# Shaping a minibinder for SufC

The starting design is an 87-residue minibinder that lays its second and third helices against SufC, an ATPase of Fe-S cluster assembly. All structures and binding effects here are computed estimates that await experimental confirmation.

Target sequence: MSKNLLTINDLKVEVADDNKEILKGINLKVNKGEIHVIMGPNGGGKSTLAYTLMGHPKYKITNGEIIFCDTKINDLKTHQRAKMGLFLSFQYPEEIEGVTVEEFLRTAKTAITDEQQKIIPFKRLINKKMEELSMNEEYASRYLNVGFSGGEKKKNEILQMSILNPKLSILDETDSGLDVDAIKIVAEGVNKIRNDENAFLIITHYNKLLEYIKPDFVHILLNGRIVKSGGIELADEIDEYGYEKIKNEFAGL

Starting design: MTDAELRAELIAMAKAQLEMGKRLSKEDPDDLQLIFTTHSIREILEDLENKPNANLRYLQLVLMFAGLSLIAIARHQKRRREADENN

In silico complex, binder last:
Amino acid sequence: MSKNLLTINDLKVEVADDNKEILKGINLKVNKGEIHVIMGPNGGGKSTLAYTLMGHPKYKITNGEIIFCDTKINDLKTHQRAKMGLFLSFQYPEEIEGVTVEEFLRTAKTAITDEQQKIIPFKRLINKKMEELSMNEEYASRYLNVGFSGGEKKKNEILQMSILNPKLSILDETDSGLDVDAIKIVAEGVNKIRNDENAFLIITHYNKLLEYIKPDFVHILLNGRIVKSGGIELADEIDEYGYEKIKNEFAGL
Amino acid sequence: MTDAELRAELIAMAKAQLEMGKRLSKEDPDDLQLIFTTHSIREILEDLENKPNANLRYLQLVLMFAGLSLIAIARHQKRRREADENN
């Protein structure tokens, strides 16, 4: 009966190869329908959190628990986590010659739902979703991401989420901080897809995204710890003062 | 095709994909997507070998996605090498 979707308790994570601790005790709670933004300077562990949630083998959990849909997922295999409704665009290929967007998405949806997606009904679904996202219908007939601009690749990521309907979408936007068009595409897509049943965990170095998305919570990640959480006003503080003020408040982290 | 025959075919496919992943990792040993994809194939292989009641049709689909991802990585590496050689 819980509205809770994701709970992270005292999560500690190392790089598996050299035992360097990156996450030093993360606590986070995400409820259905919420948009959470993780902000922080580069090297603070933001991408490590995303990859650990998906089960990436570079990272080893040394303490704590991840509970998703009332299930501890620490030891679940990566495909099991995806089938439960975790999405990270990282897990899908960048470009594939010979495979269209339509073919890729139909196969992905079949795998996730365990229900065969029939060609004609699926084509209607993808065309409807592309219309809702203001995408050219020719996108579905193009090879996956081949020859796509950065903006077109971002629209394709949004289309994937719209078709696969994940429960929690993890968006790692640390690379798109200065690309205003990419930021707008992501924000518009999230605003169109969000509902009372899904949630978003957005990772960014820059607060520009928050001009276009109204987050429910903003969390500041410093040196492997969430040191402060709040609403949009926290992002405004980071915009005005940078991270130096918060670093000084939590010196020694 | 029987379940035993399908399982054996999927095991052979997963092993072939892992060999491809090893070759690709020589050029980009720190490629996070390659590392993730190769790990996913190993997880599928473990299920195929060790879980007699595994859903073989589901594992077949997931293995197909991992294979597509490897092909995409291979094509990306080839394009990068060709661009470097032409410049």

On binder helix 2, F36 nestles among target M54, H56, T78, F90 and Q91, while E46 and D47 form salt bridges with target K77. Helix 3 sets Y58, L61 and F65 against a largely nonpolar target surface that includes F104, A108 and A111. Each step alters the incumbent, the best design so far. Residues belong to the binder unless marked as the target's.

1. Would you expect L59H with R79I to loosen the binder's hold? Result: Yes, the predicted hold is far looser. On helix 3, L59 grazes target H79 and R79 pairs with target E95. The variant cannot be placed reliably, and the two changes cannot be judged separately.

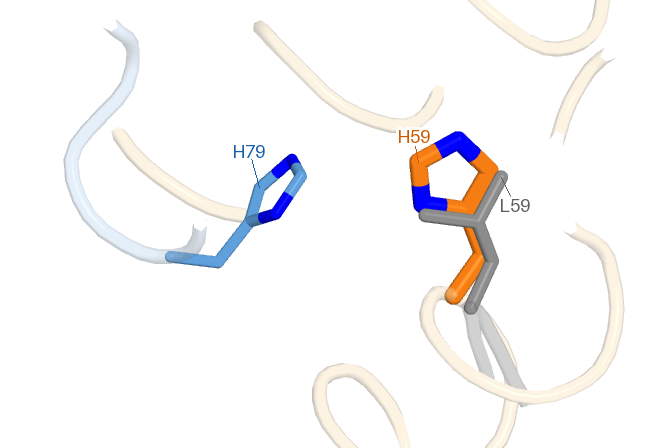
L59H overlaid on the earlier pose near target H79, with the old side chain gray, the new one orange and target residues blue. Throughout, dashed lines are the polar contacts of just the one model drawn; the discussion ignores those that don't recur across predictions.

2. Is the Q33M, F36S variant expected to keep, gain or lose binding? Result: It is likely to lose a great deal. Q33 hydrogen-bonds to the backbone of target F90, which methionine's side chain cannot do, and serine lacks the broad ring of F36. Either loss could explain why no dependable pose emerges.

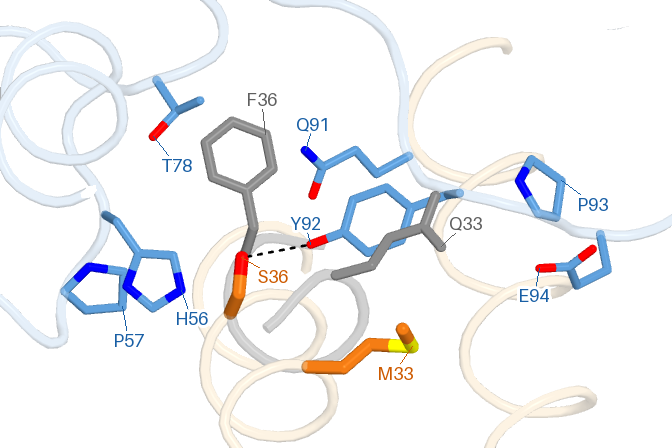
F36S and Q33M with target H56, T78, Q91 and Y92.

3. Is the binder worse after E46K? Result: Yes, its modelled binding is far worse, with no convincing fit. Lysine puts a positive charge where glutamate pairs with target K77, probably turning attraction into repulsion.

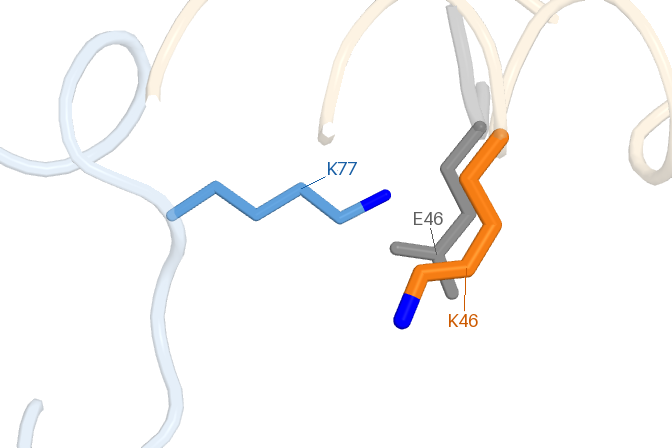
E46K overlaid on the earlier pose beside target K77.

4. Would the I44V, R75L variant bind less well than the incumbent? Result: No, it is predicted to bind better and becomes the incumbent. On helix 2, V44 rests against target H79, which I44 only brushes. On helix 3, position 75 trades a faint touch of target E97 for packing against target I96, and A72 gains contact with target P93 and I96. Closer nonpolar packing may explain the pair's advantage.

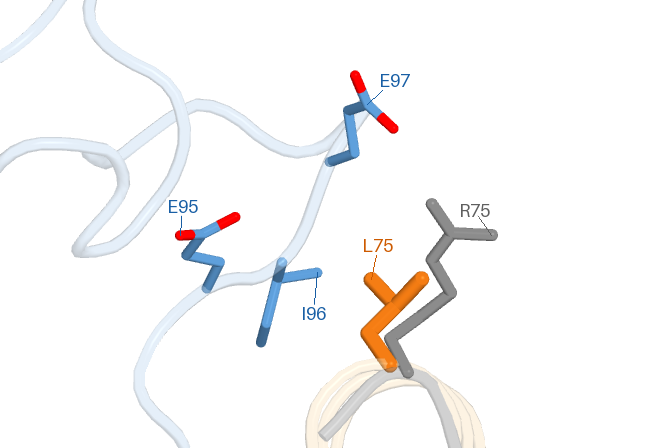
R75L with target E95, I96 and E97.

5. True or false: N55Y with I71V would boost affinity. Result: False; computed affinity stays about level, so the incumbent remains. Loop residue 55 exchanges a light touch of target D114 for packing against target K83. Position 71 loses its marginal contact with target I96, which L68 picks up. These trades seem to cancel.

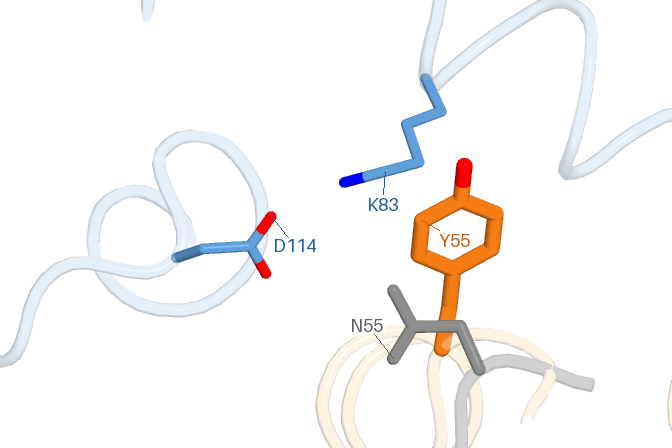
N55Y with target K83 and D114.

6. Is the L68G, L75K variant predicted to bind more strongly? Result: Yes, far more strongly in the model, and it becomes the incumbent. L68 leans on target V99 and F104, whereas G68 merely grazes target E94. Position 75 leaves target I96 for a salt bridge with target E95. Removing bulk may let helix 3 settle while lysine finds an acidic partner, but neither change is tested alone.

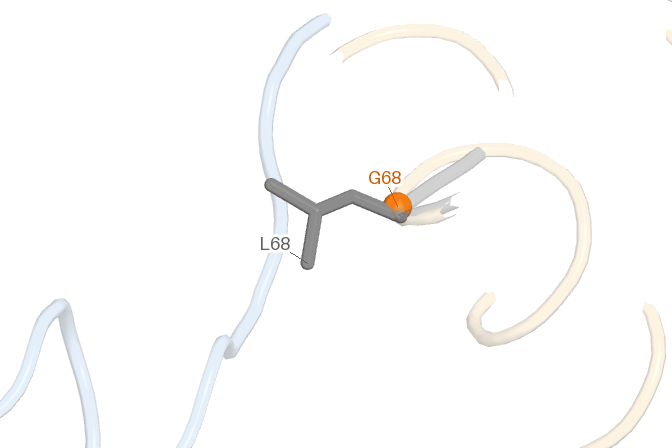
L68G, with the old binder overlaid on the new pose.

7. Would you expect I35E to loosen the hold? Result: No, the predicted hold is essentially unchanged, and I35 stays. Both side chains lie against target H56 and P57, suggesting that glutamate's carbon stem can supply this helix 2 contact.

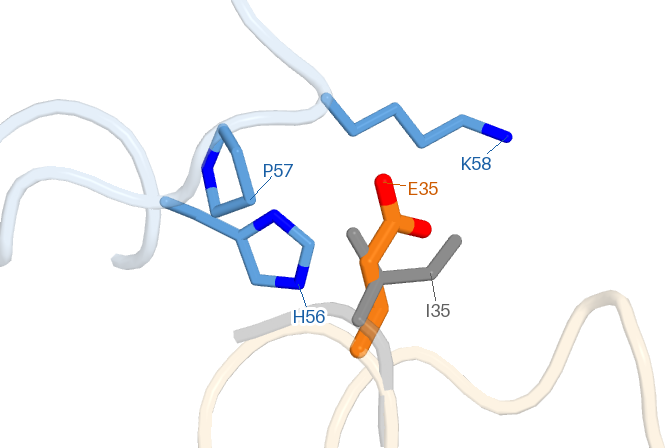
I35E with target H56, P57 and K58.

8. Should the F36Y variant keep, gain or lose binding? Result: It is expected to lose binding. Tyrosine keeps phenylalanine's contacts with target M54, H56 and T78 and adds target F90. Elsewhere, N55 loses its hydrogen bond to target D114 and Y58 leaves target I112. Accommodating the hydroxyl may shift the whole binder.

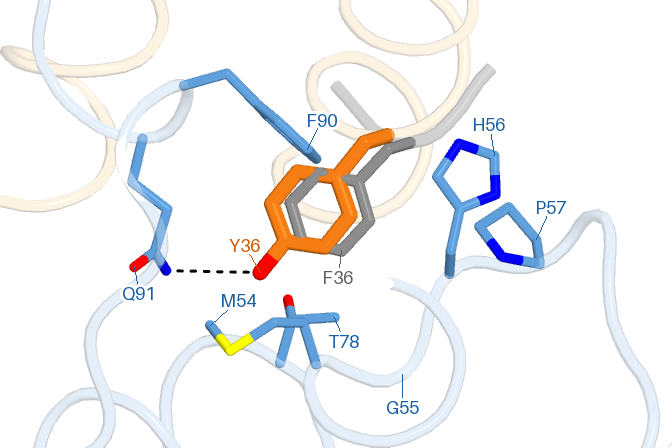
F36Y among target M54, H56, T78 and F90.

9. Is the binder worse than the incumbent after D47Q? Result: Yes, computed binding is far worse. D47 forms a salt bridge with target K77 and a hydrogen bond to target H79. The longer, neutral glutamine yields no trustworthy pose, so charge, length or both probably matter here.

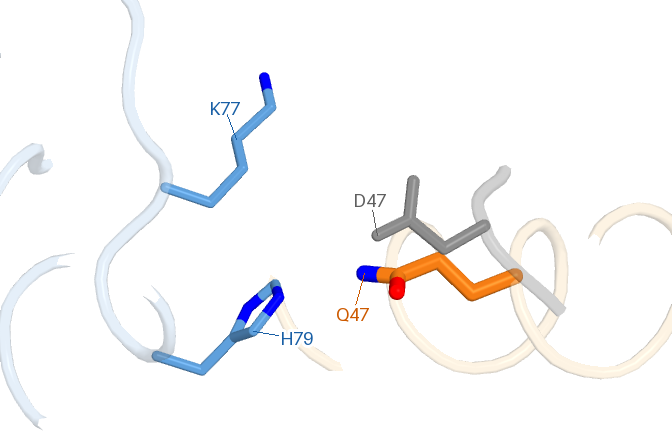
D47Q with target K77 and H79.

10. Would the S69V variant bind less well? Result: No, it is predicted to bind about as well, and the incumbent stands. On helix 3, serine makes no lasting target contact and valine only skims target P93, apparently too little to matter.

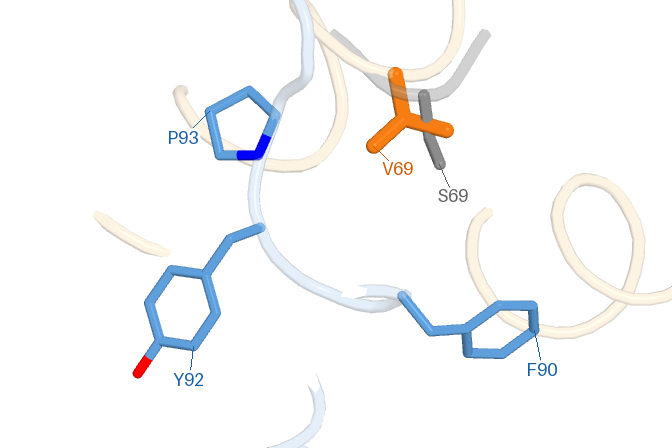
S69V near target F90, Y92 and P93.

11. True or false: S40P with N55L would raise affinity. Result: False; predicted affinity falls sharply, and the pose becomes uncertain. S40 hydrogen-bonds to target T78 and N55 to target D114. Neither new side chain can form such a bond, and proline may also distort helix 2.

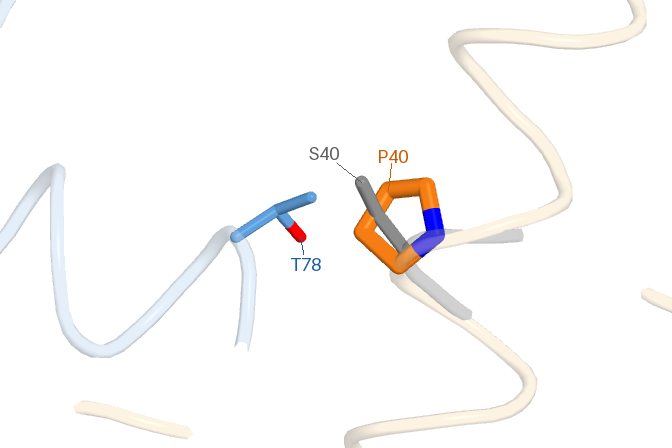
S40P overlaid on the earlier pose beside target T78.

12. Is the E43H, F65M variant predicted to bind more strongly? Result: No, modelled binding is far weaker, with no reliable placement. E43 hydrogen-bonds to both the backbone and side chain of target T78, while F65 presses against target Y92, P93 and F104. Histidine may not reproduce those bonds, though methionine could share the blame.

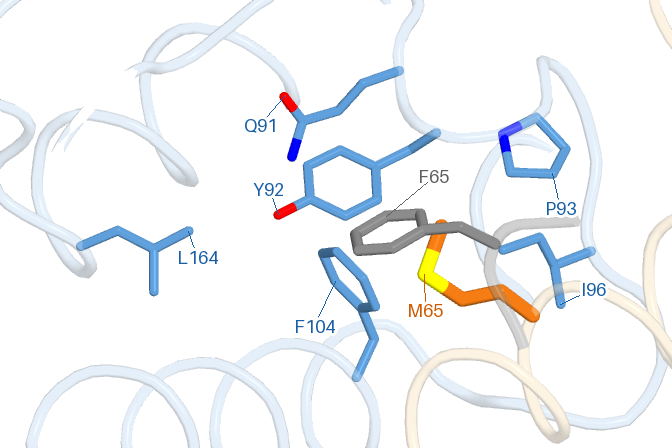
F65M with target Y92, P93 and F104.

13. Would you expect L32D with L61Y to loosen the hold? Result: No, the computed hold is much the same, and neither change is kept. On helix 2, D32 retains leucine's contact with target Y51 and its backbone hydrogen bond to target H56, while packing against target K58 becomes a salt bridge. Y61 adds target F104 to existing contacts with target A108, A111 and I112, without evident benefit.

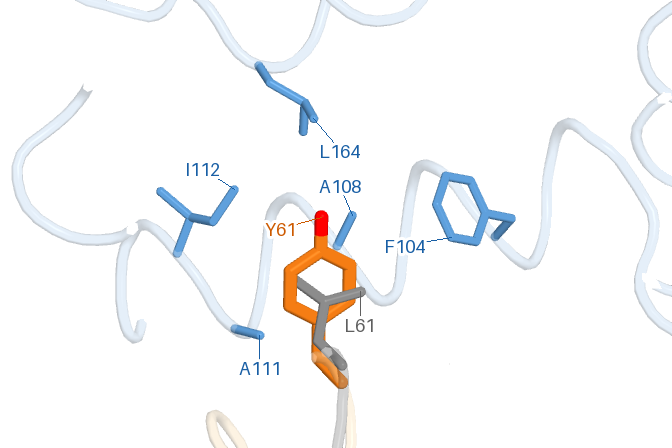
L61Y with target F104, A108, A111 and I112.

14. Is the L61V, A72M variant expected to keep, gain or lose binding? Result: It is expected to keep it, leaving the incumbent in place. V61 holds target A111 but swaps target A108 and I112 for target T107. M72 retains alanine's contact with target E94 and reaches target E95, whose salt bridge with K75 disappears. Gains and losses plausibly balance.

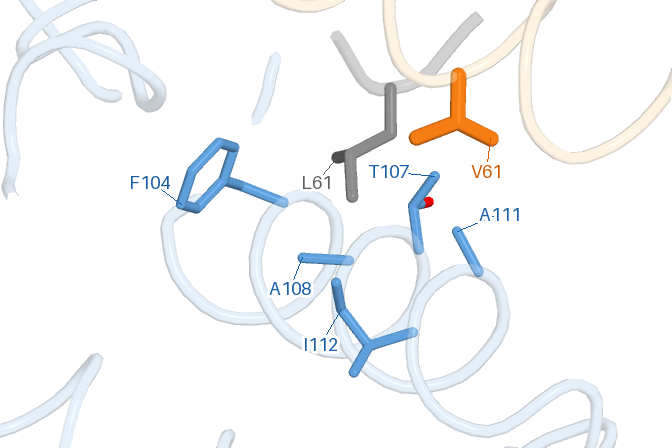
L61V with target T107, A108, A111 and I112.

15. Is the binder worse after F36T with N55S? Result: Yes, predicted binding is far worse, and no credible pose forms. Threonine probably cannot span target M54, H56 and T78 as the ring does, and serine may miss the bond N55 makes to target D114. As in step 2, a small residue at 36 is suspect but not isolated.

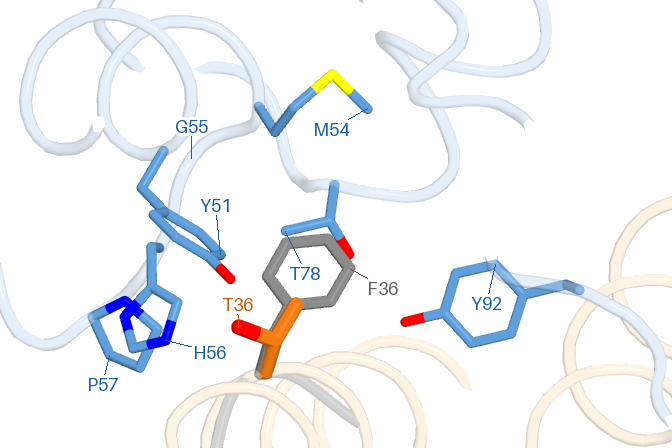
F36T overlaid on the earlier pose among target M54, H56 and T78.

16. Would the L32M, E43Q variant bind less well than the incumbent? Result: No, about as well in the model, so it is not adopted. M32 keeps leucine's contacts and adds packing against target H56 and Y59. Q43 preserves both hydrogen bonds to target T78, suggesting that these matter more than charge at this position.

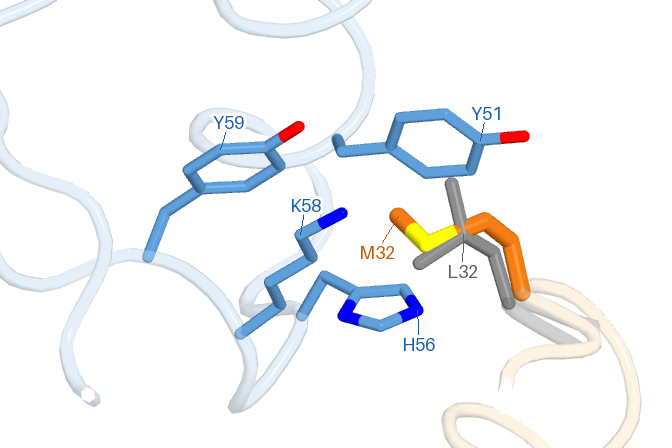
L32M with target Y51, H56, K58 and Y59.

17. Is the F65R variant predicted to bind more strongly? Result: Yes, computed binding is stronger, and the change is kept. Arginine gives up the ring's contacts with target Y92 and P93 but still lies against target F104, adding a salt bridge with target E94 and a hydrogen bond to target Q160. Q33 also gains bonds to the backbone of target Q91 and Y92. The site seems to suit a long carbon stem with a charged tip.

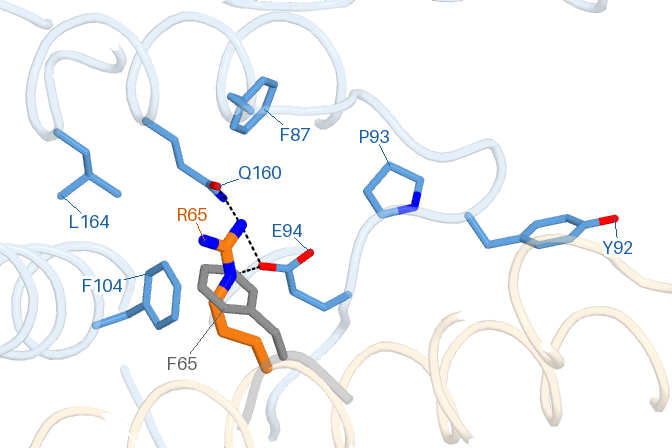
F65R with target E94, F104 and Q160.

The best design overall carries I44V, F65R, L68G and R75K, and is predicted to bind far better than the start.

Final design: MTDAELRAELIAMAKAQLEMGKRLSKEDPDDLQLIFTTHSIREVLEDLENKPNANLRYLQLVLMRAGGSLIAIAKHQKRRREADENN

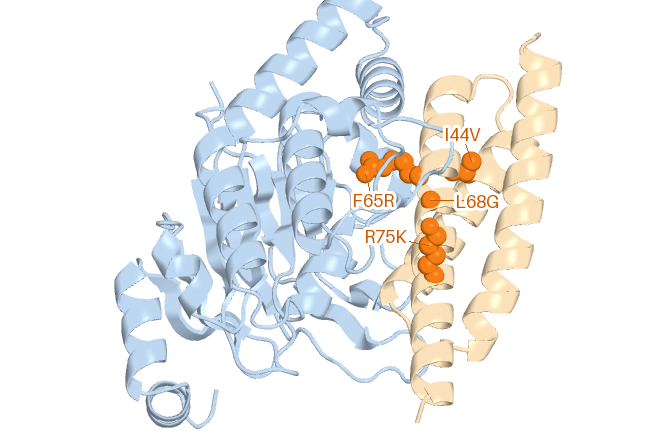
The final complex, with the target pale blue, the binder pale orange and side chains that differ from the start as orange spheres.

What does SufC want from a binder? On helix 2, the predictions favor phenylalanine at 36 against target M54 and H56, hydrogen-bonding side chains at 40 and 43 for target T78, and acids at 46 and 47 for target K77. On helix 3, they favor Y58 and a hydrophobic residue at 61 against target A111 and I112, with arginine at 65 reaching target E94. Glycine at 68 and lysine at 75 are favored together, bonding to target E95 through backbone and side chain respectively.

Positions 32, 35, 61 and 69 appear tolerant of the substitutions tried. The predictions argue against lysine at 46, glutamine at 47 and tyrosine at 36. From paired changes, and so less certainly, they also warn against a small residue at 36, proline at 40, histidine at 43, and L59H combined with R79I.